Scientist: The target is a U-box domain-containing protein from Pentapetalae: MSELIFCLLAQLCSCADGRAQFLAHSGGMAVVSKRILRVSAVVDDRAVHIFGLIAKFSATKEVLHEMLKVGAVSKLCMVLQADCAKYLKDKVREMLRMHASAWNNSPCIQVYLLTRYPMLQF

The starting antibody Fv, numbered sequentially along each chain, is: VH: EVQLLESGGDLIQPGGSLRLSCAASGVAVDDDDMSWVRQAPGKGLEWVSIISSGGSTYYADSVKGRFTISRDNSKNTLYLQMHSLRAEDTAVYYCARERGLQSLDVWGKGTTVTVSS VL: DIVMTQSPSFLSASVGDRVTITCRASQGISLYFAWYQQKPGKAPKLLIQAVSRLQSGVPSRFSGSGSGTEFTLTISSLQPEDFATYYCQQALGFLYTFGQGTKVEIK

The predicted pose of the binder on its target:
């Protein structure tokens, strides 16, 4: 059931009108974010795809801030550390890099970098 | 050991086209982000283009619309397709592999492109 | 684009001298900063990544420091093999930029 719902949500976000409706719905990004690394590899794949479409086509400052607020950016950092397929980590890494200007000072990015490179100084 | 070897540099007339190749060994061309960097005679380094491990492409403004970065995973080769070449594109072209915090840790020896009438 | 400005553009020094090269970014770039060395006719070589992290095989006389928008490469005691051109680079996001270079020449 969750896998089918996320497939439908990803299809909705694949067009501009559907993506706008998803973003207008309060809690939509929070629900998608919460399920990352909690349900299945299929849900992880679809959730990352949804955020990828948002990051590529609907990345206003307000939307990028909301992704931080709902914990989506933190979950994406966790995907990089989890036992996930390379293609999925590639999508996440690209998304985080694409919007590094908006997210680079966030605690979740800094904590991730310190986990990987303990000697770094911010 | 990771090695990169560029080829395809040539003397070409303005308005011409040229494709550069970068053969990789010791690493798959889609393992890491890969870049082209150029250096005009007597000048500094200028980043040209990057292809991400996931396949997305980005370009410096000076080449956008004229150059296309690509790769062929079956040949383990990175490409730079150049069109509408200008005299200011005259340079040594390097391919480079990214590791760590987005630094270019492996470079090829370069291939020379000369654009002259 | 993020502009990287090196100073000085040219530096004349003797073996044994302490050499300092400064690089300024036009905006904050976090830790996405590197130093490269290039000798005539050769490809650039990565010396330091992440501001201060020496690459394997780079002598300990090289050090990097800085944060935010201002970064420094220091060579504590210049050796004959250190006469080269040095480039700084930012890698915030996908659009890299290099500084104009600093040529270190023998005095």
């Amino acid at each position: 059931m969750s896998e089918l719902i996320f497939c439908l949500l990803a299809q909705l976000c694949s067009c501009a009108d559907g993506r706008a409706q998803f973003l207008a719905h309060s809690g939509g990004m929070a629900v998608v974010s919460k399920r990352i690394l909690r349900v299945s590899a299929v849900v992880d794949d679809r959730a990352v795809h949804i955020f990828g479409l948002i990051a590529k086509f609907s990345a206003t400052k307000e939307v990028l801030h909301e992704m931080l607020k709902v914990g989506a950016v933190s979950k994406l950092c966790m995907v990089l550390q989890a036992d996930c397929a390379k293609y999925l980590k590639d999508k996440v890494r690209e998304m985080l890099r694409m919007h590094a200007s908006a997210w680079n000072n966030s605690p979740c990015i800094q904590v991730y970098l310190l986990t990987r490179y303990p000697m770094l100084q911010f | 050991e990771v090695q990169l070897l560029e080829s395809g540099g040539d003397l070409i007339q303005p308005g011409g086209s040229l494709r550069l190749s970068c053969a990789a060994s010791g690493v798959a061309v889609d393992d890491d982000d890969m870049s082209w960097v150029r250096q005009a005679p007597g000048k500094g380094l200028e980043w040209v283009s990057i292809i991400s491990s996931g396949g997305s492409t980005y370009y410096a403004d000076s080449v956008k619309g004229r150059f296309t970065i690509s790769r062929d995973n079956s040949k383990n080769t990175l490409y730079l397709q150049m069109h509408s070449l200008r005299a200011e594109d005259t340079a040594v072209y390097y391919c480079a592999r990214e590791r760590g915090l987005q630094s270019l840790d492996v470079w090829g020896k370069g291939t020379t492109v000369t654009v002259s009438s | 684009d993020i502009v990287m400005t090196q100073s000085p553009s040219f530096l004349s020094a003797s073996v044994g001298d302490r050499v300092t090269i400064t690089c300024r970014a036009s905006q904050g770039i976090s830790l996405y900063f590197a130093w490269y060395q290039q000798k005539p006719g050769k490809a650039p070589k990565l010396l330091i990544q992440a501001v201060s992290r020496l690459q394997s095989g780079v002598p300990s006389r090289f050090s990097g420091s800085g944060s935010g928008t201002e970064f420094t490469l220091t060579i504590s005691s210049l050796q004959p093999e250190d006469f080269a051109t040095y480039y700084c680079q930012q890698a915030l996001g996908f659009l890299y930029t290099f500084g104009q270079g600093t040529k270190v020449e023998i005095k």

Colleague: All structures and binding effects discussed here come from computation, and none has been measured.

Scientist: What does heavy E98F + light S30G do?

Colleague: Heavy E98 forms a salt bridge with target R97, while light S30 grazes target N104 and F122. The mutant outperforms the starting design in silico and becomes the parent. Heavy F98 packs against R97, and light G30 brushes N104 and N105. The pose shifts: heavy L101 leaves target Y117 and L120 for L96, heavy D30 gains a salt bridge to target K86, and heavy S53 a hydrogen bond to target R93. This new seating may explain the gain, but neither mutation can take sole credit.

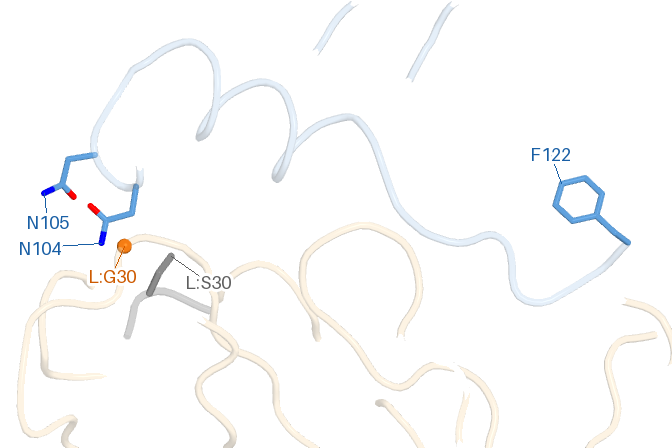
Light S30G near target N104, N105 and F122, with the old side chain gray, the new one orange and target residues blue. The close-ups each come from a single predicted structure, whose polar contacts are dashed; a bond that most other predictions lack is treated as absent in the text.

Scientist: And heavy S103V, in CDR-H3?

Colleague: That serine has no steady contact with the target. Computed binding nevertheless drops sharply, and no reliable pose emerges. The contacts don't explain it, though a branched valine might disturb the loop's shape.

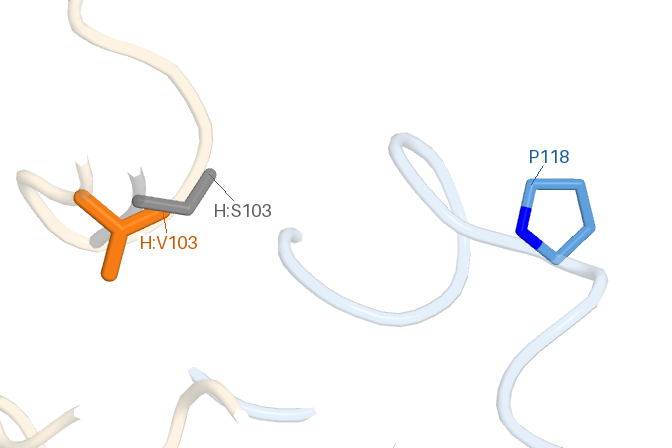
Heavy S103V with target P118.

Scientist: How about heavy S53R + heavy G54N + light Q27N?

Colleague: In CDR-H2, heavy S53 hydrogen-bonds to target D90 and R93, and heavy G54 skims D90. Light Q27 just reaches target S101. The calculation strongly disfavors this mutant and cannot place it with confidence. Arginine could be crowded and repelled beside R93, though the other mutations may contribute.

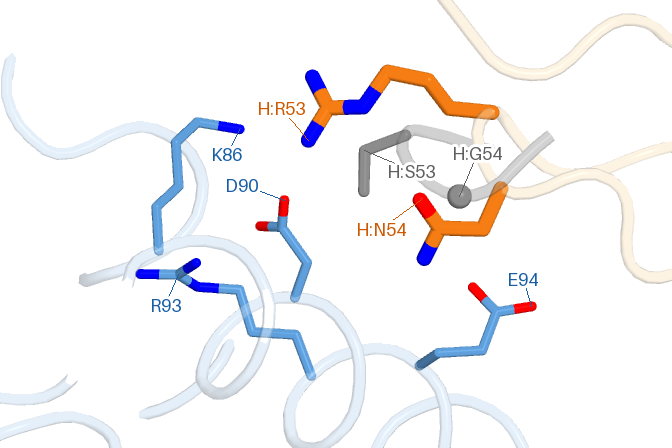
Heavy S53R + heavy G54N with target K86, D90, R93 and E94.

Scientist: What comes of heavy G54A + heavy R99E + light Y32F?

Colleague: Heavy G54 hardly meets target D90, heavy R99 has no stable partner, and light Y32 lies against target A100, N104, I109 and L113. Computed binding is essentially unchanged, so the parent stays. Heavy A54 packs against target D90 and E94, heavy E99 pairs with target R116, and light F32 keeps the tyrosine's contacts, suggesting that the ring matters more than its hydroxyl. Hydrogen bonds from heavy Y58 to E94 and light R53 to R116 disappear, perhaps cancelling the gains.

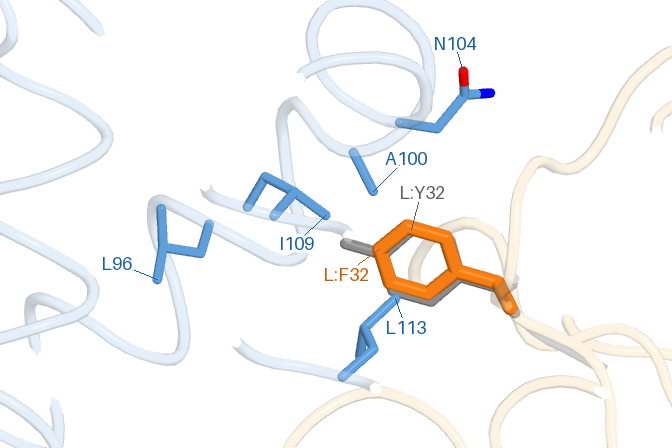
Light Y32F with target L96, A100, N104, I109 and L113.

Scientist: Take light L31F on its own.

Colleague: This CDR-L1 leucine rests on target Q110, L113 and L114. Phenylalanine is predicted to impair binding severely. It reaches target I109 but gives up L114, and light R53 loses its backbone hydrogen bonds to target L113 and R116. The rigid ring probably fits this helix poorly and unsettles the neighboring contacts.

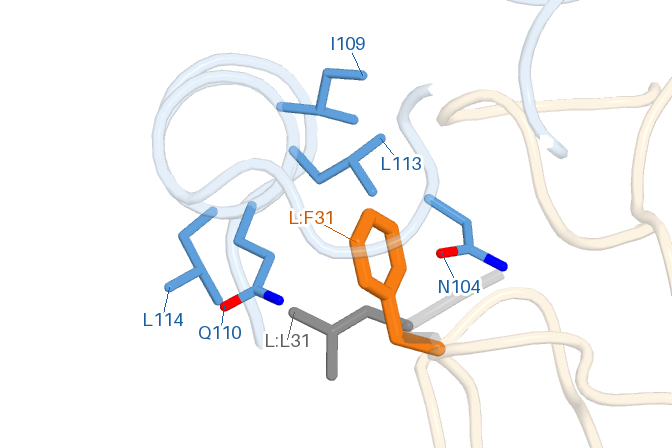
Light L31F with target N104, I109, Q110, L113 and L114.

Scientist: What happens with heavy F98M + heavy L101V?

Colleague: Heavy F98 leans on target R97, and heavy L101 nestles among target R93, L96, R97 and Y112. The pair underperforms badly in silico. Heavy M98 finds no lasting contact, heavy V101 packs only against target L113, and polar links from heavy D30, S53 and S56 vanish. Valine may be too short to fill the leucine's site, although the two mutations can't be separated.

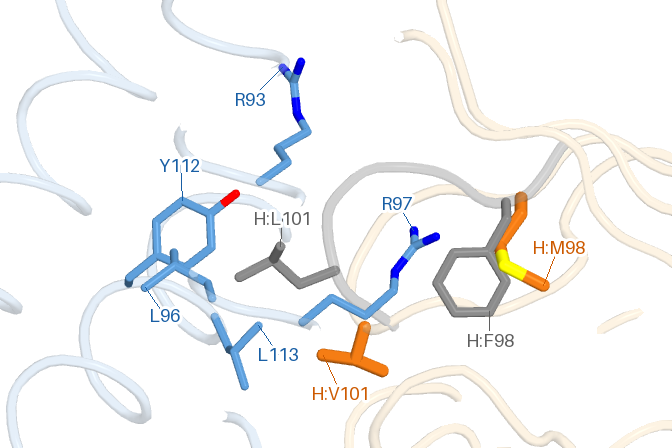
Heavy L101V + heavy F98M with target R93, L96, R97, Y112 and L113.

Scientist: And heavy G54S + heavy F98D + heavy Q102F?

Colleague: In the parent, heavy G54 grazes target D90, heavy F98 contacts target R97, and heavy Q102 sits on target L113. Computed binding goes down steeply. Heavy S54 hydrogen-bonds to target E94, heavy D98 forms a salt bridge with R97, and heavy F102 turns from L113 to R97. Meanwhile, heavy D30 loses its salt bridge and heavy Y58 its hydrogen bond. The new polar pairs may not repay the cost of shedding water and the lost packing.

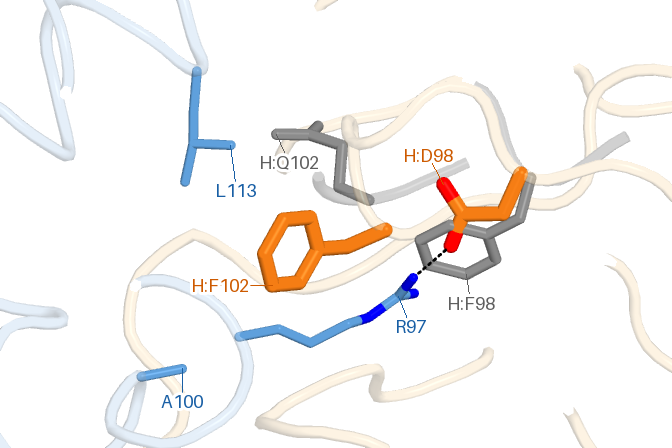
Heavy Q102F + heavy F98D with target R97, A100 and L113.

Scientist: How does light F94N fare?

Colleague: The CDR-L3 phenylalanine packs against target E94 and R97. Its replacement is disfavored by the calculation. Asparagine keeps the R97 contact but loses E94, as does heavy Y58. A broad ring likely covers the carbon stretches of these charged side chains better than a small amide.

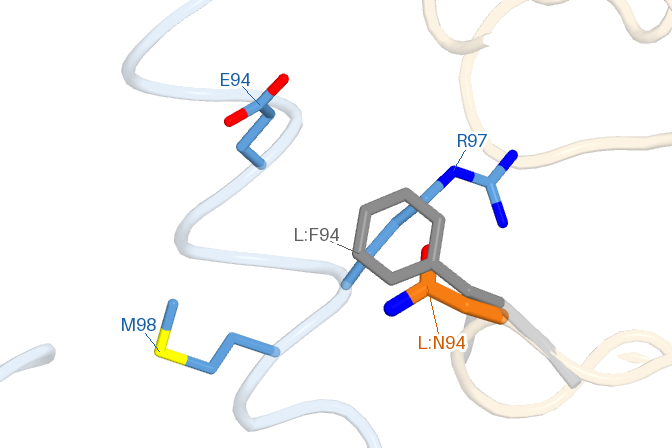
Light F94N with target E94, R97 and M98.

Scientist: What about heavy S56G + light G28L?

Colleague: Heavy S56 hydrogen-bonds to target E94, and light G28 has only a glancing contact with target N104. This mutant falls far below the parent in silico, with no trustworthy pose. Removing the serine hydroxyl is a plausible cause, but the leucine's part is unresolved.

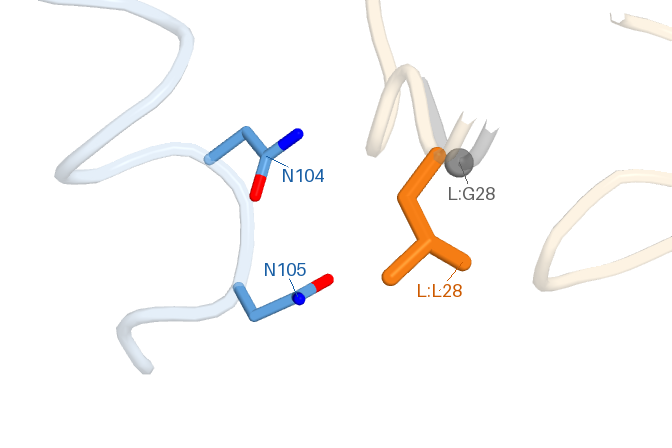
Light G28L, overlaid on the parent's pose, with target N104 and N105.

Scientist: In CDR-L2, what does light R53E + light S56Y do?

Colleague: Light R53 hydrogen-bonds to the backbone of target L113, L114 and R116 and packs against L114 and T115. Light S56 brushes target L120. A large loss of binding is predicted. Light E53 retains only the L114 packing, and light Y56 has no steady partner. Arginine probably donates hydrogen bonds to carbonyls exposed at the helix end, which glutamate cannot do.

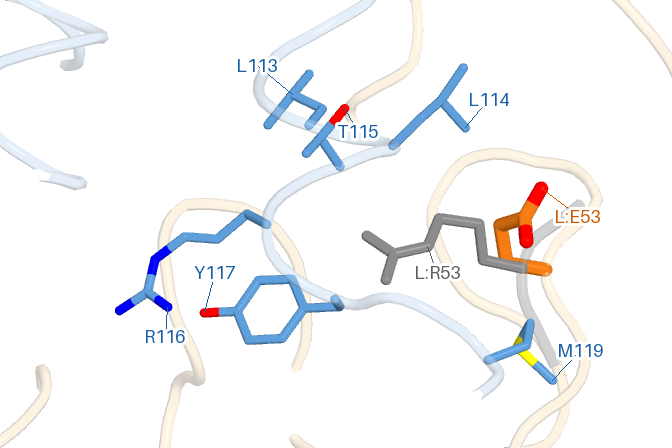
Light R53E with target L113, L114, T115, R116, Y117 and M119.

Scientist: And heavy D31T + light G93E?

Colleague: Heavy D31 lightly touches target K86 and R93, while the backbone of light G93 hydrogen-bonds to target R97. The calculation heavily disfavors the pair and yields no dependable pose. There may be no room for a side chain at light 93, though losing an acid near two basic residues could also hurt.

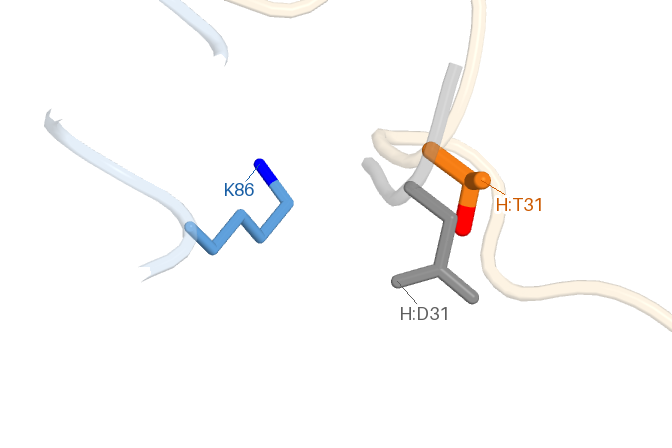
Heavy D31T with target K86.

Scientist: What of heavy S53A + light G28I + light R53D?

Colleague: Heavy S53 hydrogen-bonds to target D90 and R93, light G28 skims target N104, and light R53 holds the target backbone at L113, L114 and R116. Computed binding goes down. Light I28 gains a backbone hydrogen bond to N104, but heavy A53 merely packs against D90, light D53 loses steady contact, and heavy D30 drops its salt bridge. The missing polar bonds likely outweigh the gain, consistent with the earlier acid at light 53.

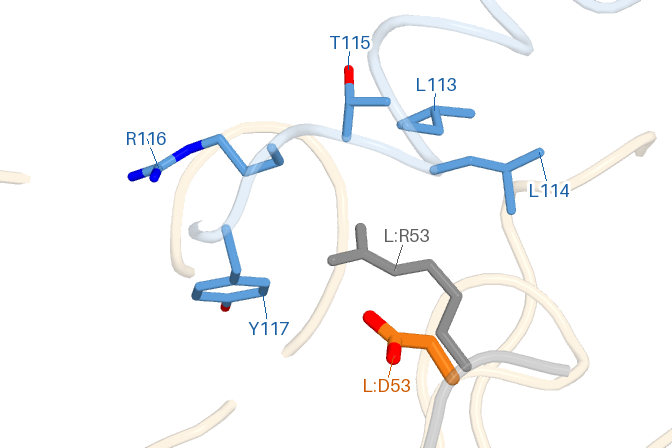
Light R53D with target L113, L114, T115, R116 and Y117.

Scientist: What does heavy G54L do alone?

Colleague: The glycine offers only its faint contact with target D90. Leucine is predicted to improve binding, and this mutant becomes the parent. It packs across target D90, K91 and E94, although the heavy D30 salt bridge and heavy Y58 hydrogen bond are lost. It probably covers the carbon portions of those side chains more fully than the smaller residues tried here, which all came with other mutations.

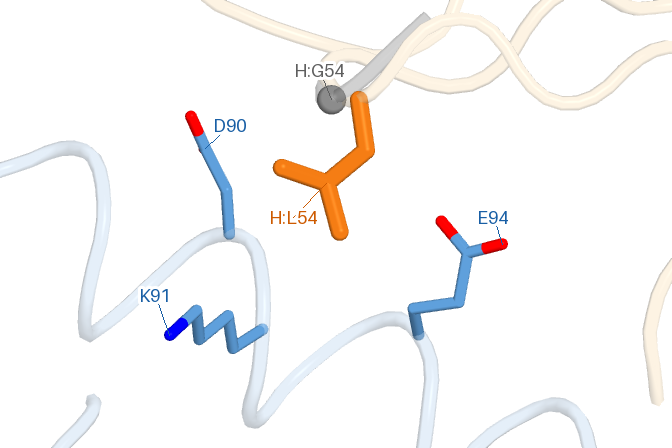
Heavy G54L with target D90, K91 and E94.

Scientist: And heavy G100N + heavy Q102V + light Y96F?

Colleague: Heavy G100 grazes target R93 and R97, heavy Q102 packs against target L113, and light Y96 hardly touches R97. The calculation favors this mutant, so it is carried forward. Heavy N100 brushes target Y112, L113 and R116, heavy V102 stays on L113, and light F96 packs against R97. Heavy D30 and D32 gain salt bridges to target K86 and R93, while heavy F98 leaves R97. Better nonpolar fit and charge pairing may both help, but no single mutation is isolated.

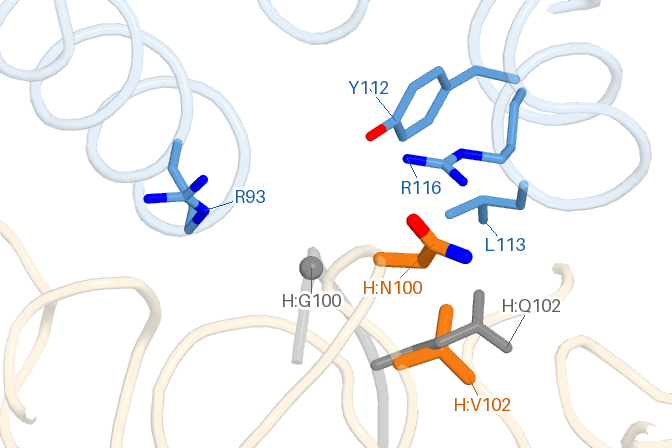
Heavy G100N + heavy Q102V with target R93, Y112, L113 and R116.

Scientist: Which design is best overall?

Colleague: That one, which far outperforms the starting design in silico and has a confidently modelled interface. It carries heavy G54L + E98F + G100N + Q102V and light S30G + Y96F: VH: EVQLLESGGDLIQPGGSLRLSCAASGVAVDDDDMSWVRQAPGKGLEWVSIISSLGSTYYADSVKGRFTISRDNSKNTLYLQMHSLRAEDTAVYYCARFRNLVSLDVWGKGTTVTVSS VL: DIVMTQSPSFLSASVGDRVTITCRASQGIGLYFAWYQQKPGKAPKLLIQAVSRLQSGVPSRFSGSGSGTEFTLTISSLQPEDFATYYCQQALGFLFTFGQGTKVEIK

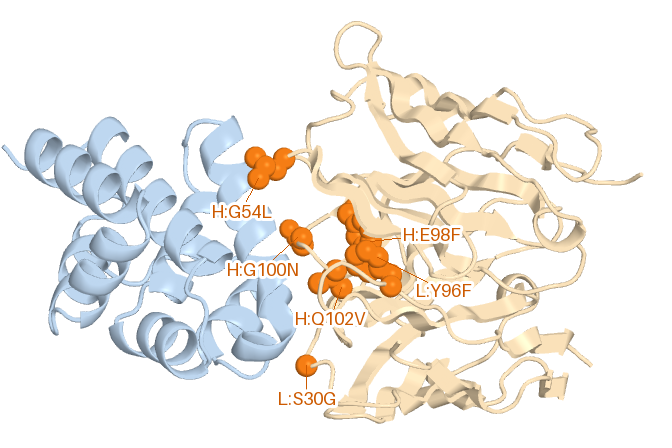
The final complex, with the target pale blue, the binder pale orange and side chains that differ from the start as orange spheres.

Scientist: So what does this target want from a binder?

Colleague: The predictions favor nonpolar packing along its helices, supported by well-placed polar partners. Target R97 is central, with heavy L101 and light F94 and F96 against it, heavy D33 pairing with its charge, and light G93 bonding through the backbone. Acids at heavy 30 and 32 meet target K86 and R93. Around target D90 and E94, small hydroxyls at heavy 52, 53 and 56 supply hydrogen bonds, and leucine suits heavy 54. Near target L113 and L114, the favored set is light L31, a ring at light 32, heavy V102 and a long hydrogen-bond donor, arginine, at light 53.

The calculations argue against phenylalanine at light 31, asparagine at light 94 and valine at heavy 103. Less certainly, because they come in combinations, they disfavor acids at light 53, light 93 and heavy 98, shortening heavy L101, and removing the CDR-H2 hydroxyls.